# Editing a minibinder against Ureaplasma thymidine kinase

The target was thymidine kinase from Ureaplasma urealyticum serovar 10.

Target sequence: MAKAHAFSKKVGWIELITGPMFAGKTAELIRRLHRLEYADVKYLVFKPRIDTRSTQNIKSRTGTSLPSIEVENAPEILSYIMSDNFDNEIKVIGIDEVQFFDDRICEVANILAENGFVVIISGLDKNFKGEPFGPIAKLFAYADKITKLTAICNECGAEATHSLRKIDGKYANYDDEIVKIGCQEFYSAVCRHHHKVPNRPYLNANSEEFIRFFKNKKRNKNV

Starting binder: MDILLRIFNLLKKLARGDITDDEAKELVKALDKASKSELEIVDDIVSKNPKLKKKFEEVIERFR

This is the structural model for those sequences.
């Protein structure tokens, strides 16, 4: 961080820490930020507000925490940087729970880096369906350094790459809400083999959807 | 991105009170070149900071 500024022209860079739930993403973010304290480098952490309650910390699974500022959207981070509340000695910006921002976080992170900030971002790579979560796929392209973590599969102990959602012993349905407030206890980390999402459209056995698709294609040609 | 980055840097100067008349004119020109999505980002930045919002509106009125 500080050494990279000594090598560069007054621009920063973007680091991304990603992976499934329980992979240690927030702990890794906190670890990197704590190391800066030994170098007397000041930092500030943002996270998205996902309900009406305000929380003032990011916390790792092991209980380590740092103060954070909740924002309603990605541009508000830039608004904060320009406010009287912002300490101009801050050189590093942490962003946790990035999956809850929209794609504008990519432009925000880039603007911060161009303005000399080191931006360290953490968040989920996949939602419970096993699909890219929010801006993560686009953010991959903006990141200069990427750390993709895994967890331990709750079923078999293999490397876990997916977040499994179960509510009252039942797997979450493909059509269920991606963001479900207050539901962290319903998740576990699993490997690809043990990941299940009922009613996924392309996993129906004995479905005749392809027959209907090709029949409709012939009809469209006769129009 | 180049337009939005330039607008942000000019907004920083506006917020600090360091903006010159030439830079304020440049801000208006950059806003005129910005896409709708870029203008929406600018609006979100400005609307969360009342002092900046007031200065921004003054620049628009003066140099439009």
């Amino acid at each position: 961080m500080a050494k990279a500024h000594a090598f560069s022209k007054k621009v920063g860079w973007i680091e991304l820490i990603t992976g499934p739930m329980f992979a240690g993403k927030t702990a890794e973010l906190i670890r990197r930020l704590h190391r800066l304290e030994y170098a007397d480098v000041k930092y500030l952490v943002f996270k998205p507000r996902i309900d009406t309650r305000s929380t003032q910390n990011i916390k790792s699974r092991t209980g380590t925490s740092l103060p954070s500022i909740e924002v309603e959207n990605a541009p508000e981070i830039l608004s904060y940087i320009m406010s009287d509340n912002f300490d101009n000695e801050i050189k590093v910006i942490g962003i946790d729970e990035v999956q809850f921002f929209d794609d504008r976080i990519c432009e925000v992170a880039n603007i911060l880096a161009e303005n000399g900030f080191v931006v360290i971002i953490s968040g989920l790579d996949k939602n419970f369906k096993g699909e890219p979560f929010g801006p993560i796929a686009k953010l991959f392209a903006y990141a200069d350094k990427i750390t993709k973590l895994t967890a331990i599969c709750n079923e078999c102990g293999a490397e876990a790459t997916h977040s499994l959602r179960k509510i009252d012993g039942k797997y979450a349905n493909y059509d269920d809400e991606i963001v479900k407030i207050g539901c962290q206890e319903f998740y576990s980390a699993v490997c690809r083999h043990h990941h299940k999402v009922p009613n996924r459209p392309y996993l129906n056995a004995n479905s005749e959807e392809f027959i209907r698709f090709f029949k409709n294609k012939k009809r469209n040609k006769n129009v | 991105m180049d337009i939005l980055l330039r607008i942000f840097n000019l907004l920083k100067k506006l917020a600090r009170g360091d903006i010159t008349d030439d830079e304020a004119k440049e801000l208006v020109k950059a806003l005129d070149k910005a896409s709708k999505s870029e203008l929406e980002i600018v609006d979100d930045i400005v609307s969360k900071n009342p002092k900046l919002k007031k200065k921004f509106e003054e620049v628009i009125e003066r140099f439009r």

Every structure and binding effect here is a computed prediction, plausible perhaps, but never measured.

1. The first candidate carried Asn49Tyr, in a binder loop where the asparagine only grazed the target's Ser79, Met82 and Ser83. In silico, its affinity was on par with the starting design, which remained the incumbent. The tyrosine lay against Ser79, Tyr80 and Ser83, and binder Lys48 gained a salt bridge to target Glu76. Binder Ile45 stopped packing against Ser79, however, so gains and losses may have cancelled.

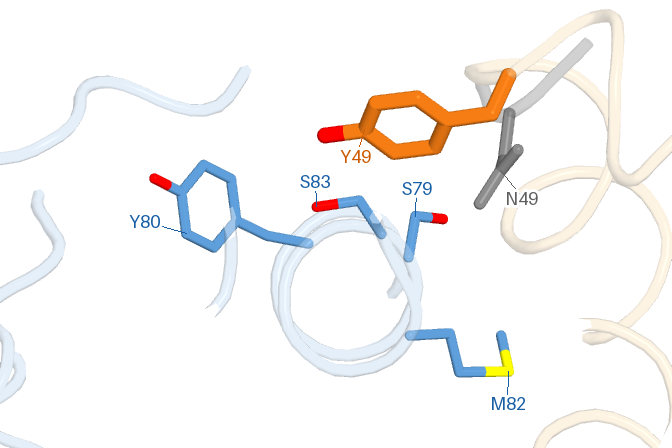
Asn49Tyr, with the old side chain gray, the new one orange, and target Ser79, Tyr80, Met82 and Ser83 blue. The close-ups each come from a single predicted structure, whose polar contacts are dashed; the text follows the consensus of the predictions, so the two can differ.

2. Met1Leu and Asn9Thr came together. The binder's N-terminal methionine had rested on target Glu107, Asn110 and Tyr142, while Asn9, in helix 1, hydrogen-bonded to target Asn115. With this pair, the binder was predicted to hold the target more loosely. Leu1 just reached Asn110, Thr9 had no lasting partner, and binder Lys12 also lost its hydrogen bond to Asn115. Either edit could have been responsible.

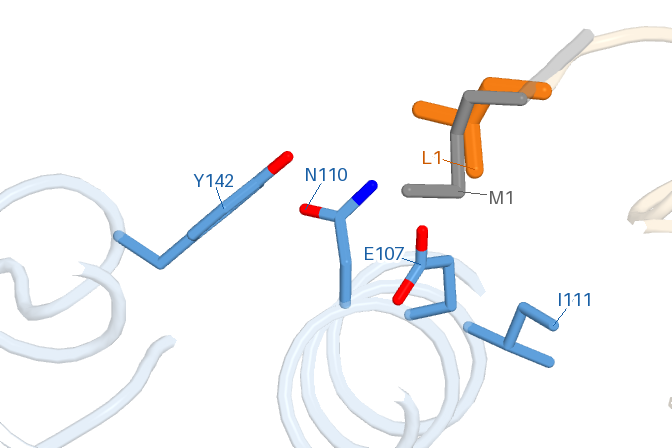
Met1Leu beside target Glu107, Asn110, Ile111 and Tyr142.

3. Leu11Val changed a helix 1 contact with target Met82, and Lys48Gln a helix 3 contact with target Glu76. Were the binder to carry both, its affinity would be expected to fall. Val11 still met Met82, and Gln48 touched Glu76 and Ser79, but the losses included binder Lys51's salt bridge to target Asp84 and binder Leu52's contact with Met82. That loosening may explain the result, though neither edit was isolated.

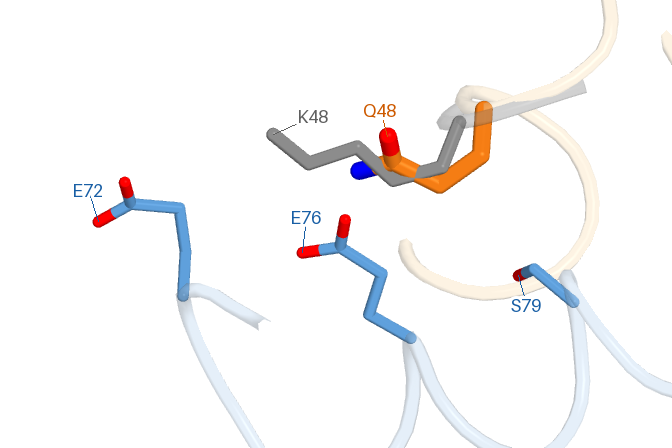
Lys48Gln with target Glu72, Glu76 and Ser79.

4. Phe56Tyr and Phe63Tyr added hydroxyls to two rings in binder helix 4, neither in steady contact with the target. Computed affinity improved, and this candidate became the incumbent. The tyrosines did not engage the target either, so the contacts offered no explanation. An effect on the binder's own fold was conceivable.

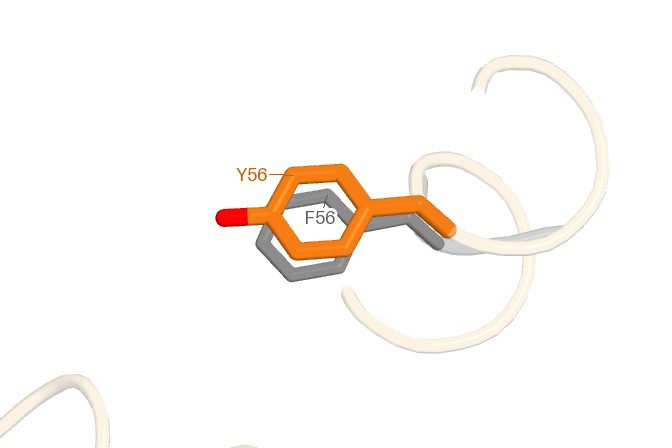
Phe56Tyr, with no target residue near enough to draw.

5. Asn49Tyr was tried on the new incumbent, whose asparagine still brushed target Ser79, Met82 and Ser83. Here the modelled binding was looser. The ring settled on Met82 and Ser83, and despite some gains elsewhere, binder Leu11 lost its packing with Met82 and Ile45 its packing with Ser79. A bulky residue in this loop perhaps competed with the helices for the same surface.

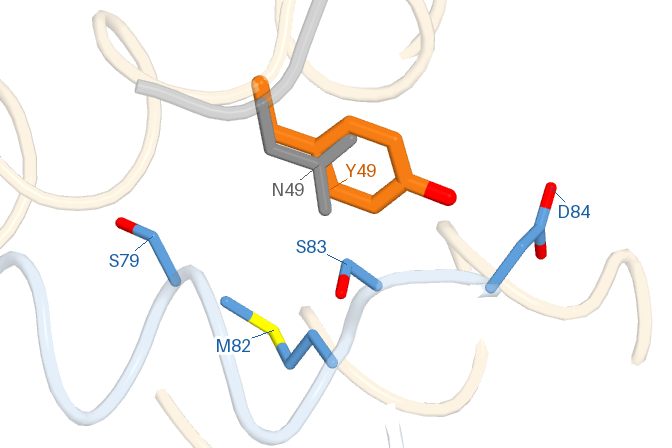
Asn49Tyr near target Ser79, Met82, Ser83 and Asp84.

6. Glu40Ser replaced a helix 3 glutamate that had no stable partner on the target. With serine there, affinity was expected to rise, and the edit was kept. Ser40 made a backbone hydrogen bond to target Arg104, while binder Ile41 reached target Glu107 and binder Asp44 reached target Asn73. A small, neutral residue probably let this part of the helix seat more closely.

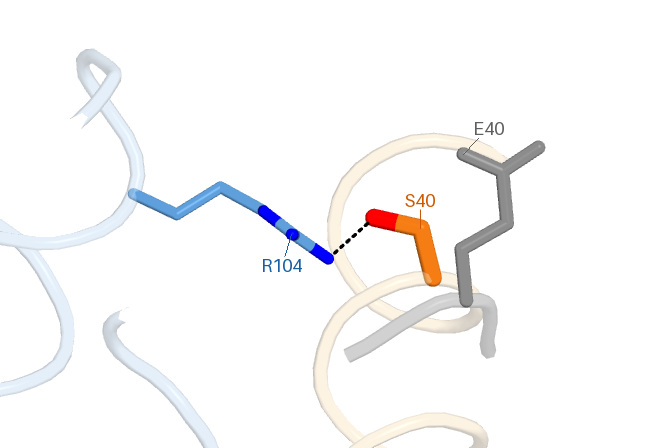
Glu40Ser and target Arg104.

7. The next candidate combined Phe8Tyr and Ser40Asp. Phe8, in helix 1, sat among target Leu78, Met82, Ile111 and Asn115, and Ser40 had its backbone bond to Arg104. In silico, affinity declined relative to the incumbent. Tyr8 kept the same neighbours, but Asp40 only skimmed Arg104 despite their opposite charges, and binder Asp44 left Asn73. The lost contacts pointed toward the return of an acid at position 40, without proving it.

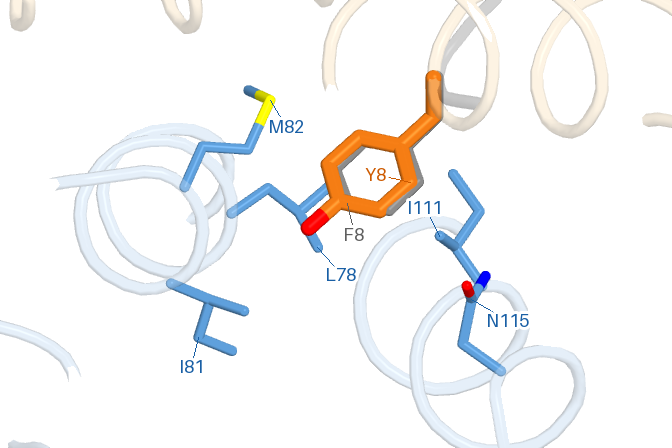
Phe8Tyr among target Leu78, Ile81, Met82, Ile111 and Asn115.

8. Asp44Ser and Ile45Leu altered adjacent helix 3 residues. Asp44 had touched target Asn73 and Pro75 and formed a salt bridge with Arg104; Ile45 had covered Pro75, Leu78, Ser79 and Met82. For this pair, the prediction was weaker binding. Ser44 offered Arg104 a hydrogen bond in place of the charge pair, and Leu45 kept the backbone bond to Ser79 but packed only against Pro75 and Leu78. Binder Ser40 and Lys51 lost their polar links too. Both charge and shape may have mattered.

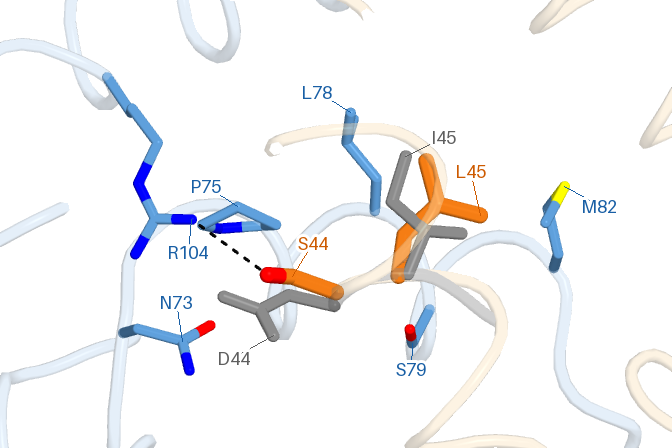
Ile45Leu and Asp44Ser facing target Asn73, Pro75, Leu78, Ser79, Met82 and Arg104.

9. Ala15Phe, at a helix 1 position that scarcely reached target Met82, was paired with Asn49Tyr, at the light loop contact with Ser79, Met82 and Ser83. Carrying both, the binder was expected to hold its affinity steady, and the incumbent stayed. Phe15 leaned on Met82 and Ser83, Tyr49 on Ser79 and Ser83, and binder Arg16 bonded to the nearby target backbone. Meanwhile binder Met1 left Glu107 and Asn110, and Asn9 released Asn115, suggesting that helix 1 had merely traded contacts.

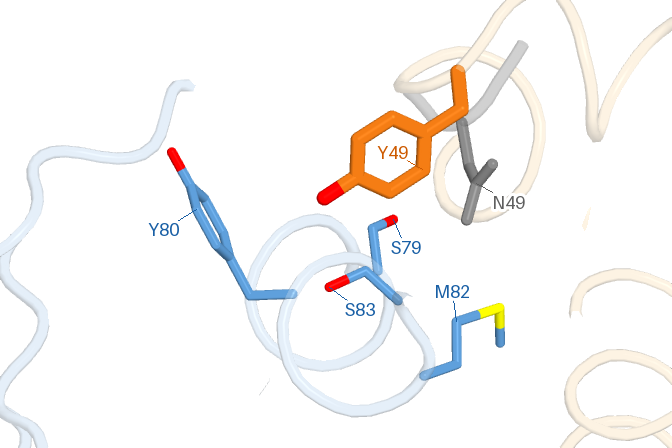
Asn49Tyr alongside target Ser79, Tyr80, Met82 and Ser83.

10. Arg16Ala trimmed a helix 1 arginine that made no persistent target contact in the incumbent. The candidate's computed affinity was about level, and it was not adopted. Alanine touched nothing on the target either, so the long, charged side chain appeared dispensable.

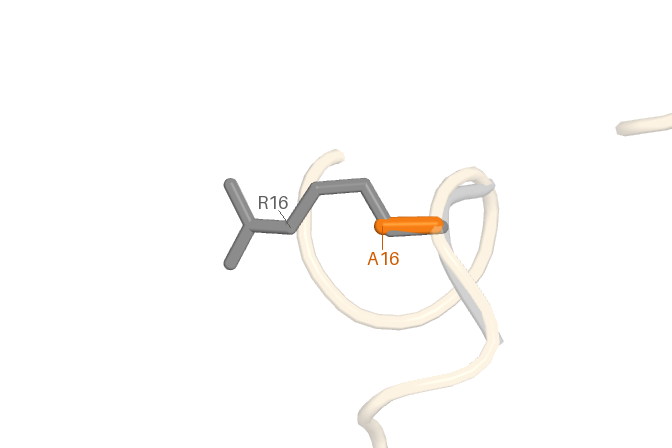
Arg16Ala, with no target residue within drawing distance.

11. Lys48Arg exchanged one base for another where binder helix 3 lay against target Glu76. With arginine, the modelled grip was looser. Arg48 touched Glu72 and Glu76 and made a salt bridge with the latter, but binder Asp44, Lys51 and Leu52 lost target Asn73, Asp84 and Met82, respectively. The new charge pair seemingly came at the expense of more useful contacts on either side.

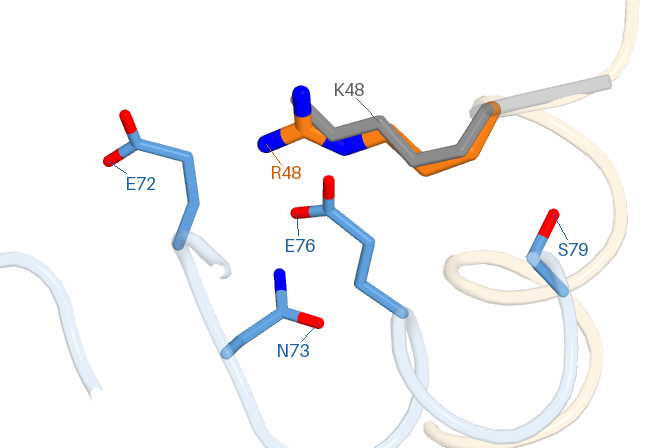
Lys48Arg near target Glu72, Asn73, Glu76 and Ser79.

12. Leu11Ile moved the branch point of a binder side chain resting on target Met82. Should the binder carry it, the prediction ran, affinity would fall. Ile11 still met Met82, while binder Met1 lost Asn110 and Lys48 gained Glu72, small shifts that explained little. Branching next to the backbone suits helices less well and may have been the cost, consistent with the earlier candidate containing valine.

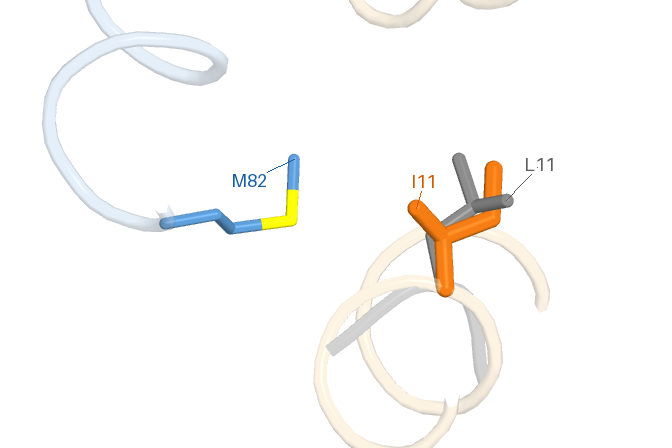
Leu11Ile and target Met82.

13. Lys48Thr put a short, neutral residue in place of the lysine lying on target Glu76. In silico, affinity matched that of the incumbent, which was retained. Thr48 kept the Glu76 contact and hydrogen-bonded to Ser79, while binder Met1 slipped off Glu107 and Asn110. A positive charge at position 48 was apparently unnecessary.

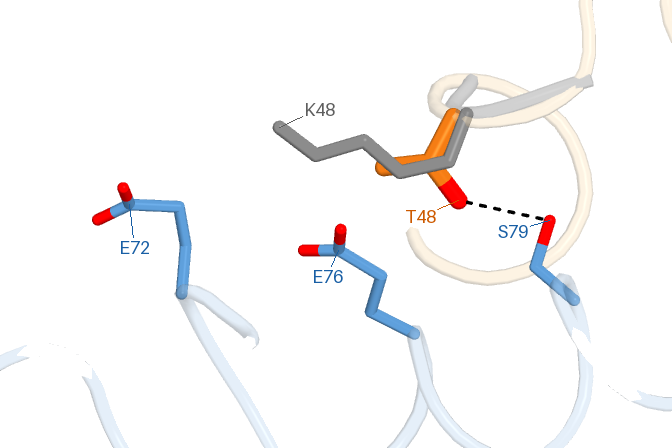
Lys48Thr with target Glu72, Glu76 and Ser79.

14. Phe8Tyr returned, now with Lys48His. The phenylalanine had nestled against target Leu78, Met82, Ile111 and Asn115, and the lysine against Glu76. This candidate was predicted to bind much like the incumbent and was set aside. Tyr8 preserved the ring's contacts, and His48 hydrogen-bonded to Glu72 and Glu76, with a backbone bond to Ser79. Either the extra bonds were worth little, as is common near solvent, or they offset a cost of the tyrosine.

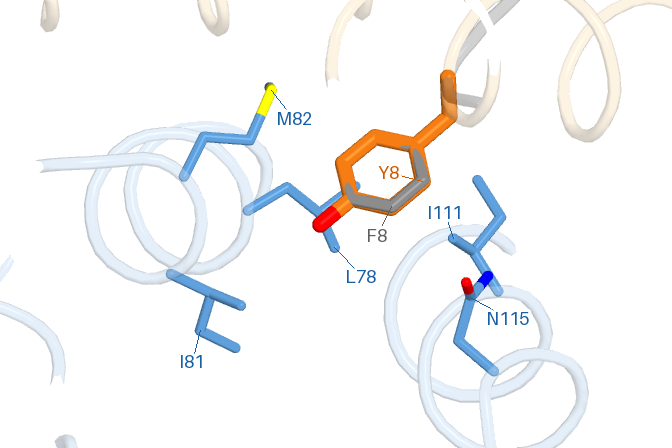
Phe8Tyr beside target Leu78, Ile81, Met82, Ile111 and Asn115.

15. Met1Lys placed a charged side chain at the binder's N-terminus, where methionine had touched target Glu107, Asn110 and Tyr142. With lysine there, affinity was expected to hold steady, and the incumbent stood. Lys1 found no stable partner, binder Arg16 bonded to target Asn88, and binder Asp44 lost Asn73. The methionine's contacts probably contributed little.

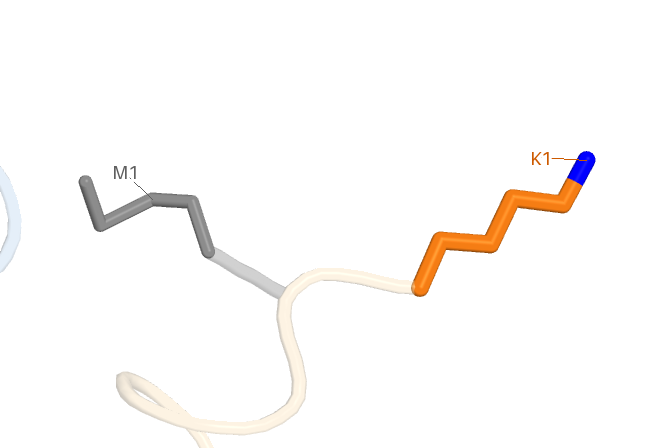
Met1Lys, with the old binder laid onto the new pose and no target residue close enough to draw.

16. Leu4Phe enlarged a helix 1 residue that fitted against target Glu107 and Ile111. Computed affinity dropped far below the incumbent's. The ring touched the same residues, but binder Met1 lost Glu107 and Asn110, Asn9 lost Asn115, and the binder's Asp2 and Glu38 ended up near target Glu107. The added bulk likely shifted the binder and brought negative charges together.

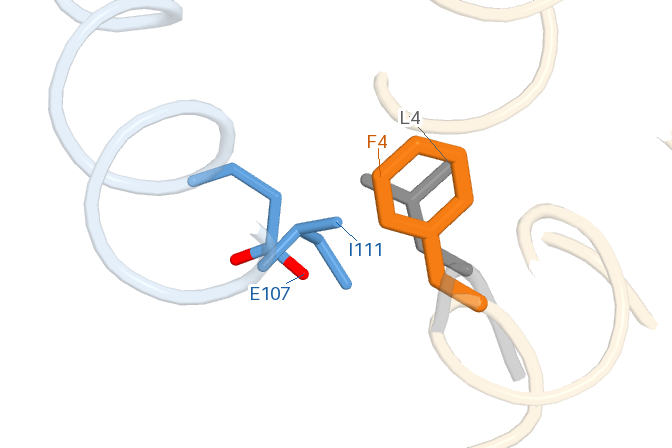
Leu4Phe against target Glu107 and Ile111.

17. Lys48Gly removed the helix 3 side chain that lay on target Glu76. With this edit, the binder was predicted to bind more tightly, and it became the incumbent. Gly48 hardly met Ser79, and binder Ile45 stopped packing there, but neighbouring Asn49 now rested on Ser79 and hydrogen-bonded to its backbone. Glycine's small size and backbone freedom at the helix end may have let the loop settle in a way the other residues tried did not.

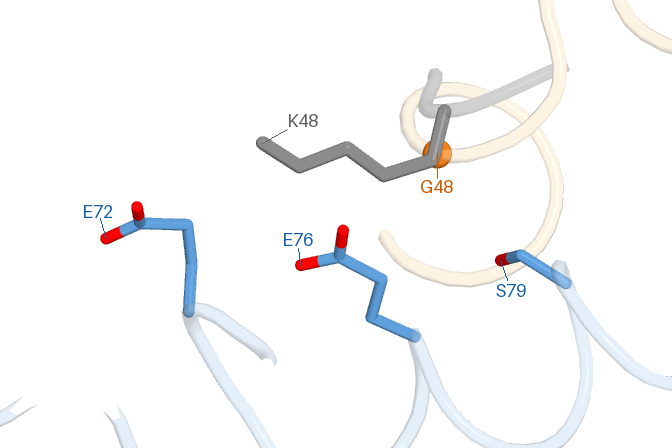
Lys48Gly near target Glu72, Glu76 and Ser79.

18. Met1His and Ala15Arg changed the binder's terminal contact with target Glu107 and Asn110 and its glancing contact with Met82. Were it to carry both, its predicted affinity would stay about the same, so neither was kept. His1 had no steady contact, while Arg15 lay across Met82 and formed a salt bridge with Asp84. Binder Leu11 lost Met82, so the arginine may simply have replaced one contact with another.

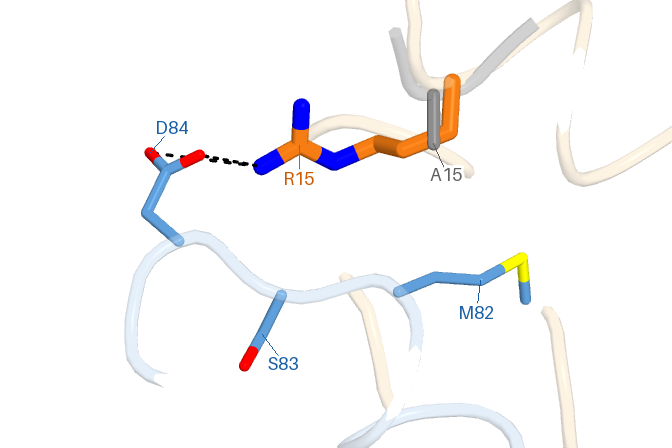
Ala15Arg with target Met82, Ser83 and Asp84.

The best design was candidate 17, carrying Glu40Ser, Lys48Gly, Phe56Tyr and Phe63Tyr. It was predicted to bind far better than the start, and its interface was modelled with confidence.

Final binder: MDILLRIFNLLKKLARGDITDDEAKELVKALDKASKSELSIVDDIVSGNPKLKKKYEEVIERYR

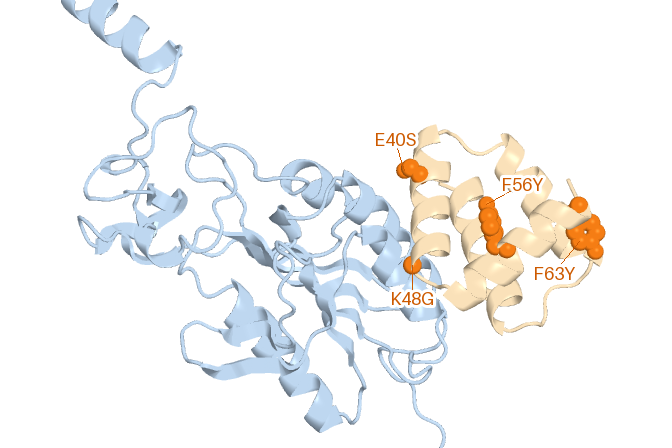
The final complex, with the target pale blue, the binder pale orange, and side chains that differ from the start as orange spheres.

The predictions favored a binder that covered the target's hydrophobic Pro75, Leu78, Met82 and Ile111 with well-fitted nonpolar side chains: Leu4, Leu5, Phe8 and Leu11 from helix 1, Ile41 and Ile45 from helix 3, and Leu52 from helix 4. Polar links bordered that patch, joining binder Asp44 to target Arg104, Lys51 to Asp84, and Lys12 to Asn115. Several of these positions were never edited alone, so their importance rested largely on the modelled contacts.

Predicted gains came from small, neutral residues on helix 3, serine at 40 and glycine at 48, each accompanied by a new backbone hydrogen bond. The tyrosine pair at 56 and 63 also helped, for no visible reason, while positions 1 and 16 tolerated change. The predictions argued most strongly against phenylalanine at 4, and also against isoleucine at 11, arginine at 48 and, less certainly, an acid at 40 or changes to Asp44 and Ile45. Tyrosine at 49 never helped. Extra side-chain contacts around the edge generally brought no predicted gain, and often displaced ones the binder already had.